The target is a DUF2383 domain-containing protein: MTYTNAEAREQLLEDLASATDQIAQSLACLAEAYEQLDEHTADQLEQSLFAPVQHAYGRARRAYTEFASRYGLPARSFESPSPGPESQDARALIERAGDAAGEADQAIGDLQDSMLPVEVGDPELRAGLSEVRALISEVPARARSLIRTVGR

The starting antibody Fv, numbered sequentially along each chain, is: VH: EVQLVQSGAEVKKPGESLKISCKGSGYTFTSYNIGWVRQMPGKGLEWMGYIYPRALNTRYSEKFKVQVTISADKSISTAYLQWSSLKASDTAMYYCARTHASRFMSKDFDVWGQGTLVTVSS VL: DIVMTQTPLSLSVTPGQPASISCRSSQSLLRNDDVNALHWYLQKPGQSPQLLIYEASKRASGVPDRFSGSGSGTDFTLKISRVEAEDVGVYYCMQTIQLPFTFGQGTKVEIK

Computed backbone of the complex, before any changes:
């Protein structure tokens, strides 16, 4: 072992923060897509994609901040990224949102598999990781489904 | 400096049409929705609707949906509020205000136009 | 539609004294990410509204620190620690959690 517990907890926080940035990217893409869509399709996006991703973003930030506080670790804030320049159409934005949510789910899964949450985490952190994944695990499939209804 | 500059006061008769404007400057116009807010004489504020200038998509309060049309010309960074047939009850102050287009960001109205007084009388 | 109820509707304050304005919503304004979509505006006599507080408690740029906001969910408060003559006007709360966006009916603040 080349890590102290403090160093291992800082790595855990960095991994969680990176996954949280991906959730923020997903949310930024969905927010832009919402504003481009007609009211009916925007409502579908809201219910199936935006609401669960927004919930996951809040939960991930809370897990990060509370863990850092419990162990006296440095914490950073999270910034809202741009969905990208130019006129990405709603279809492309929904696809990117699904991809970003999938990357976040994978990153949290990798963190869980690393055993850091067991070895230097705690039950509150582990619950937070599982809750975030439950909120976003279906998002890639839902994004693909919704894209089929966003017309040409 | 971020500004919203509205067209001047209007005195009209019932049945006439009207289009008032709101020109944005000092920021990326297509990154913000432009909302319209009515204030009847001596009354509070009422949100009417907004336009997203990038897609020209509009959303209206149900109360105003058939009464007005919101539009924009993004090439000149300008939003519009228009009536096809004014009524005396349309006499009010009309403000434009911007809010960030992204639902991820705060949706407060951070910059307001100076207002356009519309008076409709016979 | 979310109904926003302000109390009091009118407030007369001696200069230098504190003031407090309540805003209550008919539904929770707490977003799924724990942000309250509640904002406060001041409309000074003859002027357009100006943003004071956004997301319940955050002061807008250039707003003096005597203004503070608090509350969550359905009950929110704007406080002015020491009212000054320039604070006269009508204060509005507004929710942006869902369309249509709605304002409270306003609280007129006057100097006594």
């Amino acid at each position: 072992m080349t890590y102290t517990n403090a160093e291992a907890r800082e790595q855990l926080l960095e991994d969680l923060a990176s996954a949280t940035d991906q959730i923020a990217q997903s949310l930024a893409c969905l927010a832009e897509a919402y504003e481009q869509l007609d009211e009916h399709t925007a409502d579908q996006l809201e219910q199936s994609l935006f609401a669960p991703v927004q919930h996951a973003y809040g939960r991930a930030r809370r897990a990060y901040t509370e863990f850092a506080s419990r162990y006296g670790l440095p914490a950073r804030s999270f910034e809202s990224p741009s969905p990208g320049p130019e006129s990405q159409d709603a279809r492309a934005l929904i696809e990117r949102a699904g991809d970003a949510a999938g990357e976040a789910d994978q990153a949290i899964g990798d963190l869980q598999d690393s055993m850091l949450p067991v070895e230097v985490g705690d039950p509150e952190l582990r619950a937070g990781l599982s809750e975030v994944r439950a909120l976003i695990s279906e998002v890639p499939a839902r994004a693909r489904s919704l894209i089929r209804t966003v017309g040409r | 400096e971020v500004q919203l500059v509205q067209s001047g006061a209007e005195v009209k008769k019932p049945g006439e049409s009207l289009k008032i404007s709101c020109k944005g400057s000092g920021y990326t116009f297509t990154s913000y929705n432009i909302g319209w807010v009515r204030q009847m004489p001596g009354k509070g504020l009422e949100w009417m609707g907004y336009i997203y200038p990038r897609a020209l998509n509009t959303r209206y309060s149900e109360k105003f949906k058939v009464q007005v049309t919101i539009s924009a010309d993004k090439s000149i960074s300008t939003a519009y509020l228009q009536w096809s047939s004014l009524k005396a009850s349309d006499t009010a102050m009309y403000y434009c205000a911007r809010t960030h287009a992204s639902r991820f960001m705060s949706k407060d109205f951070d910059v307001w136009g100076q207002g356009t007084l519309v008076t409709v009388s016979s | 539609d979310i109904v926003m109820t302000q109390t009091p509707l009118s407030l007369s304050v001696t200069p230098g004294q504190p003031a407090s304005i309540s805003c209550r919503s008919s539904q929770s304004l707490l977003r799924n990410d724990d942000v309250n979509a509640l904002h406060w505006y001041l409309q000074k006599p003859g002027q357009s509204p100006q943003l004071l507080i956004y997301e319940a408690s955050k002061r807008a740029s250039g707003v003096p620190d005597r203004f503070s906001g608090s509350g969550s969910g359905t009950d929110f408060t704007l406080k002015i620690s020491r009212v000054e003559a320039e604070d006269v006007g009508v204060y509005y709360c507004m929710q942006t959690i869902q369309l249509p966006f709605t304002f409270g009916q306003g609280t007129k603040v006057e100097i006594k």

All structures and binding outcomes here are computed predictions, not measurements.

Is heavy R103Y + M105R worth making for tighter binding? Yes, the predicted gain is large, and it becomes the running best. Heavy Y103 gives up arginine's salt bridge to target E46 and lies against target L27, F50 and Q54, while heavy R105 finds no stable partner. A ring may suit this largely nonpolar patch, but neither swap is tested alone.

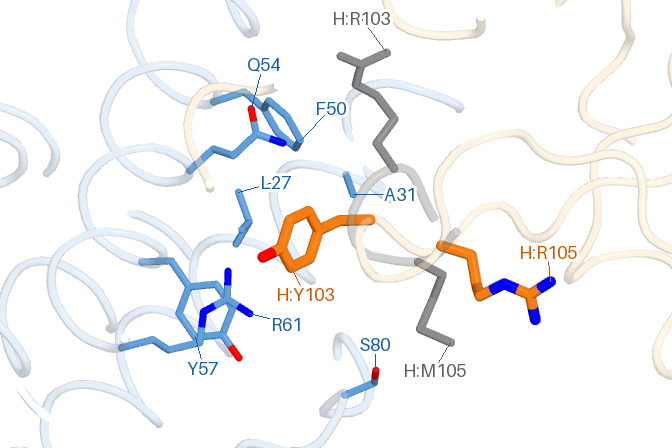
Heavy R103Y + M105R near target L27, F50 and Q54, with old side chains gray, new ones orange and target residues blue. Each close-up shows one of several predicted models, with close polar atoms joined by dashes; the text counts only contacts that most of the models share.

Is heavy F104M + light N32D likely to harm binding? Yes, the predicted harm is severe. Heavy F104 rests against target A24, A28, Y57, S80 and P81; methionine keeps A28 but shifts toward L27, A31 and F50. Light D32 keeps target H55 and loses Q54. A flexible chain may be a poor substitute for the broad ring.

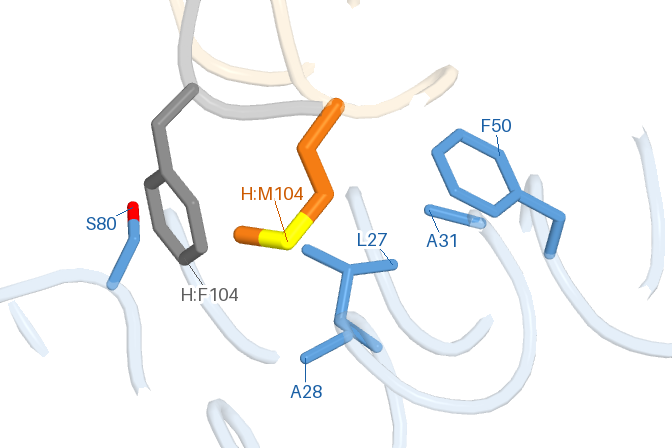
Heavy F104M near target L27, A28 and F50, with the old binder overlaid on the new pose.

Which way does heavy Y52S + F104Q shift affinity? Sharply downward, in the prediction. Serine loses heavy Y52's hydrogen bond to target E32 and only grazes E35. Heavy Q104 hydrogen-bonds to target S80 and touches L27, but a polar amide seems unable to replace the ring's nonpolar contacts.

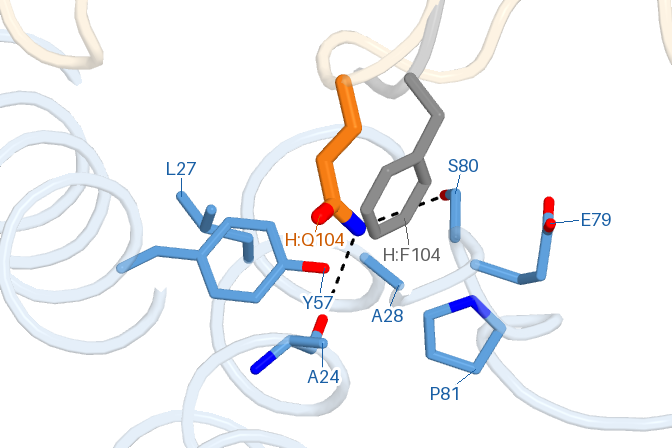
Heavy F104Q near target L27, Y57 and S80.

Does heavy Y50N + Y52N merit synthesis? No, it is predicted to bind far more weakly than the running best. Heavy Y50 and Y52 hydrogen-bond to target E35 and E32, respectively, and lie against them. Both bonds disappear, presumably because asparagine is too short to reach the glutamates.

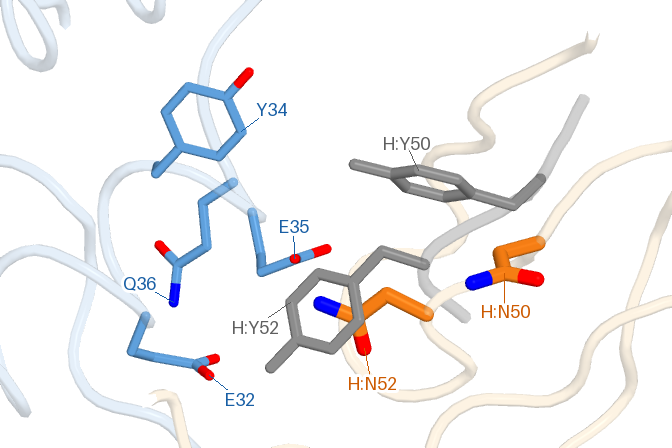
Heavy Y50N + Y52N near target E32 and E35.

Should heavy R59W + K107E be expected to hurt binding? Yes, a large loss is predicted. In the running best, heavy R59 hydrogen-bonds to the backbone of target Y34 and L37, and heavy K107 forms a salt bridge with target E35. The variant cannot be placed reliably, so crowding by tryptophan and repulsion between glutamates remain guesses.

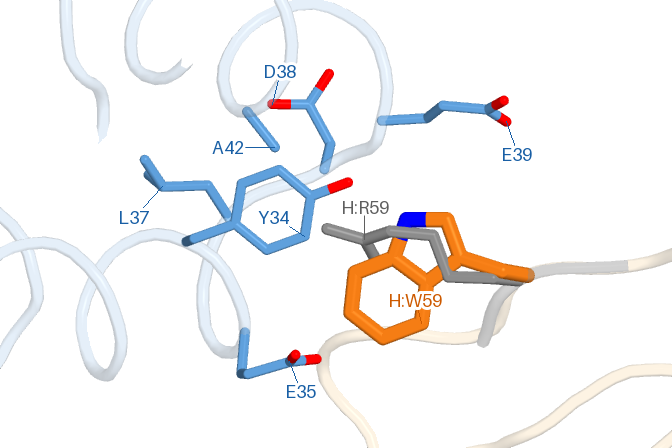
Heavy R59W, overlaid on the earlier pose, near target Y34, E35 and L37.

Where does heavy Y52V + R59I move affinity? Downward; modelled affinity drops a great deal. Neither new side chain can make the old hydrogen bonds, from heavy Y52 to target E32 and from heavy R59 to the target backbone. That may explain the result, though there is no dependable pose to inspect.

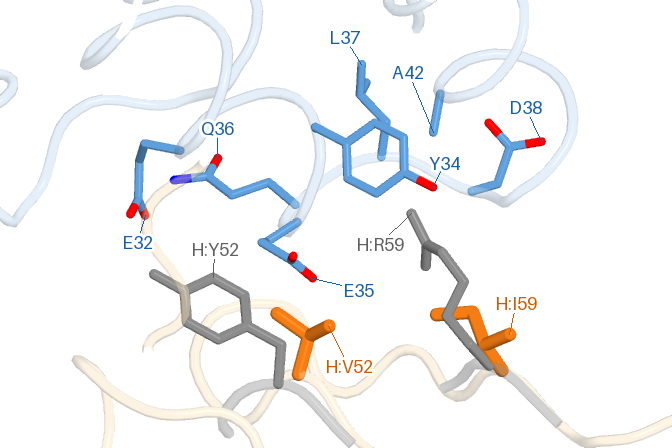
Heavy Y52V + R59I, overlaid on the earlier pose, near target E32, Y34 and L37.

Is heavy A55L + F104L worth making? No, it is predicted to bind less well. Heavy L55 only brushes target Q36, where alanine sits snugly, and nearby heavy N57 loses its bond to the target L37 backbone. Heavy L104 retains just a glancing contact with target S80. Being hydrophobic is apparently not enough without the shape to match.

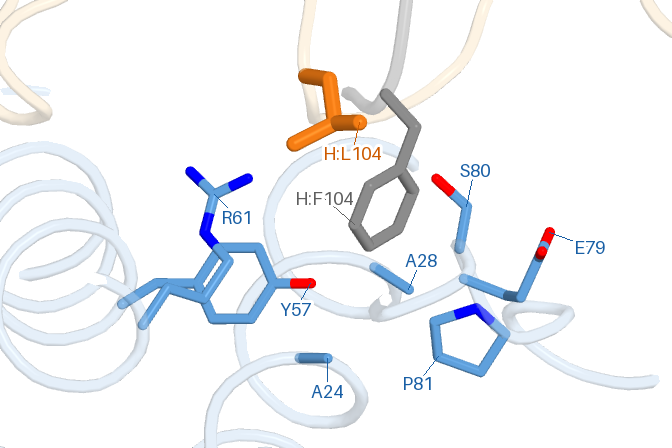
Heavy F104L near target A24, Y57 and S80.

Is heavy Y103R + light D34G likely to be harmful? Yes, predicted binding falls steeply. Arginine gives up heavy Y103's contacts with target L27, F50 and Q54 without recovering the original bridge to E46. Glycine removes light D34's salt bridge to target R62. Either loss could contribute.

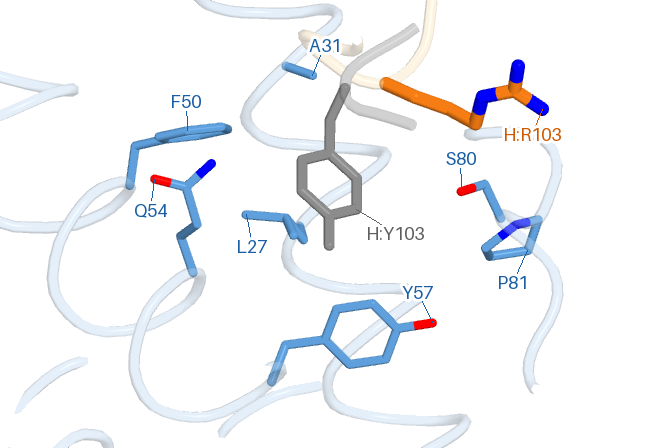
Heavy Y103R near target L27, F50 and Q54.

In which direction does heavy Y103R + K107F shift affinity? Neither; computed affinity is about unchanged, and the running best stays. Heavy R103 has no lasting contact, and heavy F107 loses lysine's salt bridge to target E35. Heavy R59 now pairs with that glutamate, perhaps compensating. Arginine at heavy 103 is thus tolerable here, which casts suspicion on light D34G in the previous step without proving it responsible.

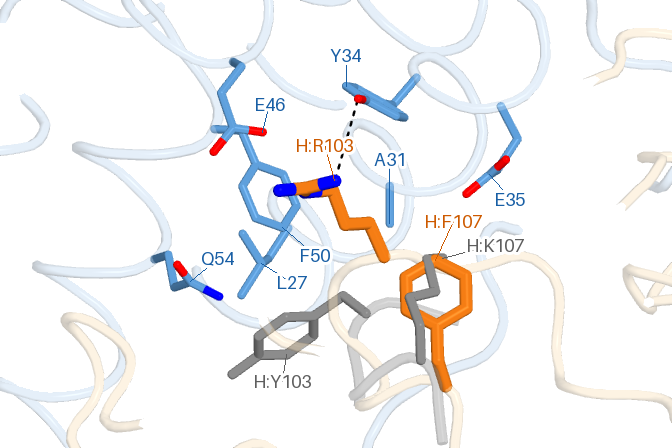
Heavy Y103R + K107F near target E35, F50 and Q54.

Would heavy R54L + light N32F repay synthesis? No, it is expected to bind far worse. Leucine cannot form heavy R54's salt bridges to target E32 and E86, and phenylalanine adds bulk where light N32 meets target Q54 and H55. The variant's placement is too uncertain to show which matters.

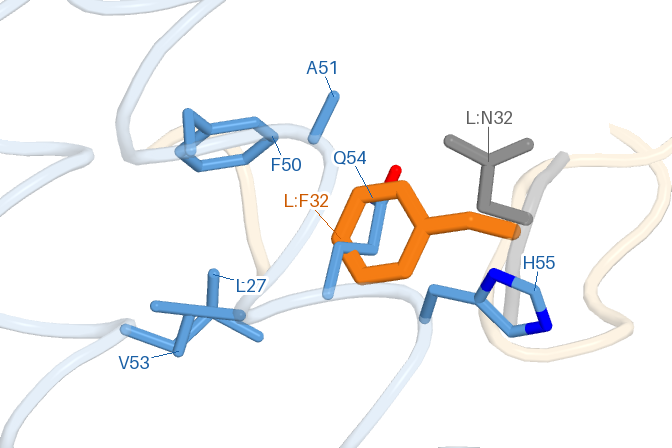
Light N32F, overlaid on the earlier pose, near target A51, Q54 and H55.

Is heavy A55L + N57L likely to damage binding? Yes, and the expected damage is large. Heavy A55 sits against target Q36, and heavy N57 hydrogen-bonds to the backbone of target E35 and L37. Leucines could crowd the first site and leave the second unbonded, but no trustworthy pose emerges to confirm this.

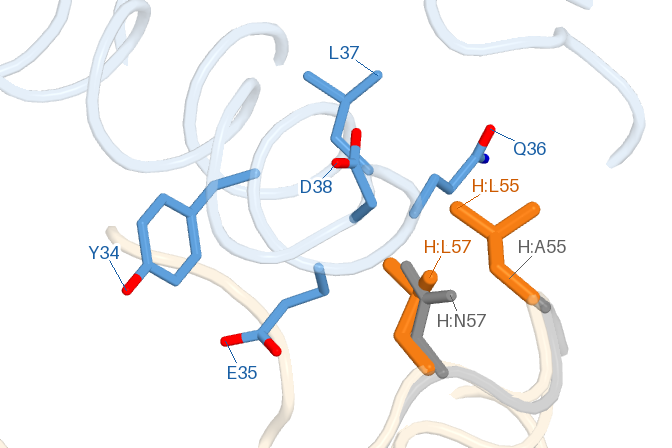
Heavy A55L + N57L, overlaid on the earlier pose, near target E35, Q36 and L37.

Which way does heavy N57M + light N32A take affinity? Downward; it is predicted to drop. Heavy M57 lies along target Q36, L37 and D38 but lacks asparagine's bonds to the backbone. Light A32 still touches target Q54 and H55, so the missing hydrogen bonds look the likelier cause.

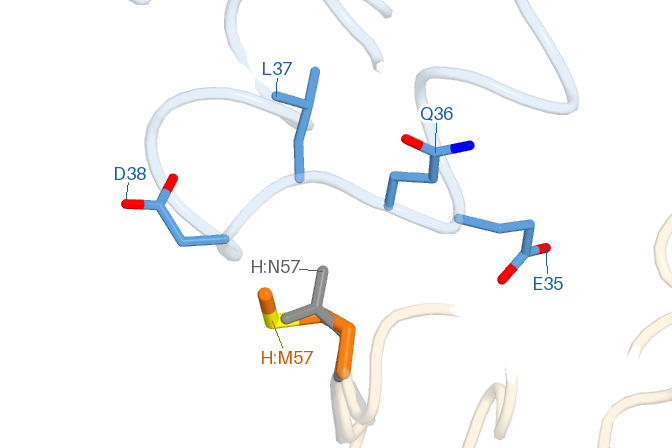
Heavy N57M near target Q36, L37 and D38.

Is heavy Y103S + light N32L worth making? Yes, it is predicted to bind more tightly, and it becomes the running best. Light L32 keeps target Q54 and H55 and also reaches A51, a natural nonpolar partner. Heavy S103 gives up the ring's contacts, but salt bridges appear from heavy R105 to target E46 and from heavy R59 to target E35, and heavy S102 meets target P83. The small serine may let its loop settle differently, though the credit cannot be divided between the swaps.

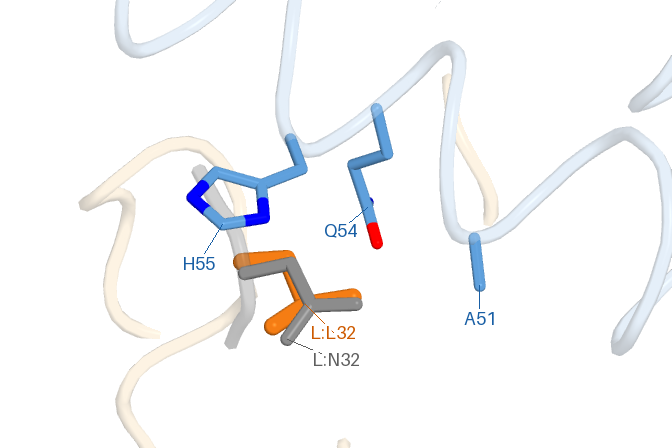
Light N32L near target A51, Q54 and H55.

Is heavy N33S + light L99K likely to harm binding? No, it is predicted to help, and both swaps join the running best. Light L99 has no consistent partner, whereas the longer, polar lysine hydrogen-bonds to target Y34. Heavy 33 only skims target E35 before and after, while heavy R59 trades its packing against target Y34 and its E35 bridge for contact with E39. The new hydrogen bond is a plausible, unproven source of the gain.

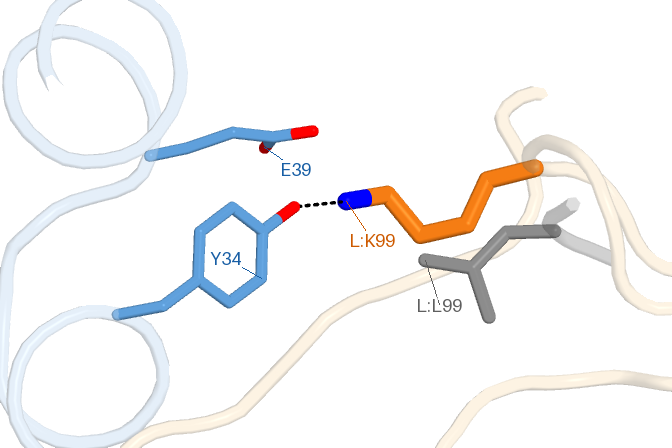
Light L99K near target Y34 and E39.

How does heavy R54G + F104L shift affinity? Downward, by prediction. Glycine erases heavy R54's salt bridges to target E32 and E86. Heavy L104 holds target L27, Y57 and S80 but no longer reaches A24, A28 or P81. Lost charge pairing and a smaller nonpolar footprint may both count.

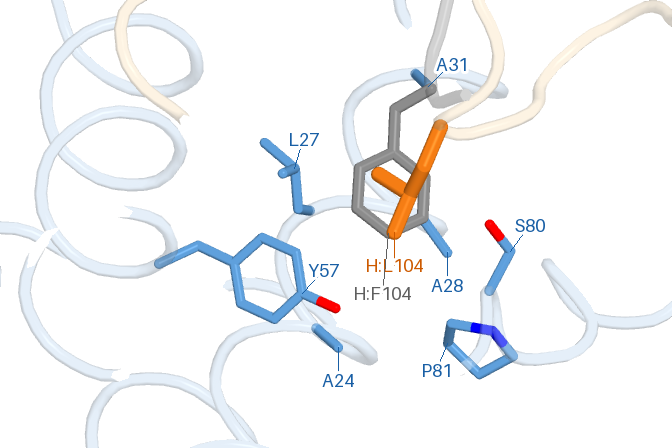
Heavy F104L near target A24, L27, Y57 and P81.

Does heavy Y52F + light L32F merit synthesis? No, it is expected to bind much more weakly. Heavy F52 still lies against target E32 and E35, but without the hydroxyl it cannot hydrogen-bond to E32. Light F32 keeps target A51 and H55 and loses Q54, suggesting a poorer fit than leucine. Either swap could be responsible.

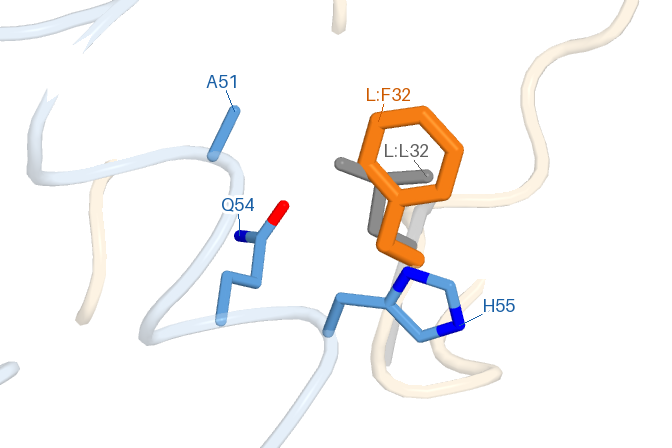
Light L32F near target A51, Q54 and H55.

The overall best carries heavy N33S + R103S + M105R and light N32L + L99K. Its interface is confidently modelled, and it is predicted to bind far better than the start: VH: EVQLVQSGAEVKKPGESLKISCKGSGYTFTSYSIGWVRQMPGKGLEWMGYIYPRALNTRYSEKFKVQVTISADKSISTAYLQWSSLKASDTAMYYCARTHASSFRSKDFDVWGQGTLVTVSS VL: DIVMTQTPLSLSVTPGQPASISCRSSQSLLRLDDVNALHWYLQKPGQSPQLLIYEASKRASGVPDRFSGSGSGTDFTLKISRVEAEDVGVYYCMQTIQKPFTFGQGTKVEIK

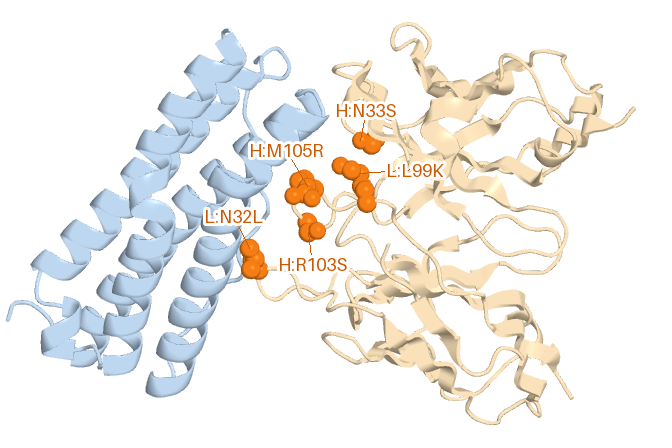
The final complex, with the target pale blue, the binder pale orange and side chains that differ from the start as orange spheres.

The predictions favor hydrogen-bond donors and positive charge around target E32, E35 and E86, supplied by heavy Y50, Y52, R54 and K107, with heavy N57 and R59 bonding to the nearby target backbone and a small heavy A55 beside target Q36. They favor an aromatic ring at heavy 104 against target A24, L27, A28 and Y57. On the light chain, they favor leucine at 32, aspartates at 33 and 34 facing target R61 and R62, and lysine at 99 reaching target Y34. Heavy 103 is more forgiving, and the heavy K107 bridge can be spared in at least one setting.

They disfavor shortening the heavy 50 and 52 tyrosines, removing the hydroxyl at heavy 52, replacing heavy F104, exchanging polar anchors for hydrophobic side chains or glycine, and placing an acid opposite target E35. Because every step pairs two swaps, these preferences for single positions remain inferences.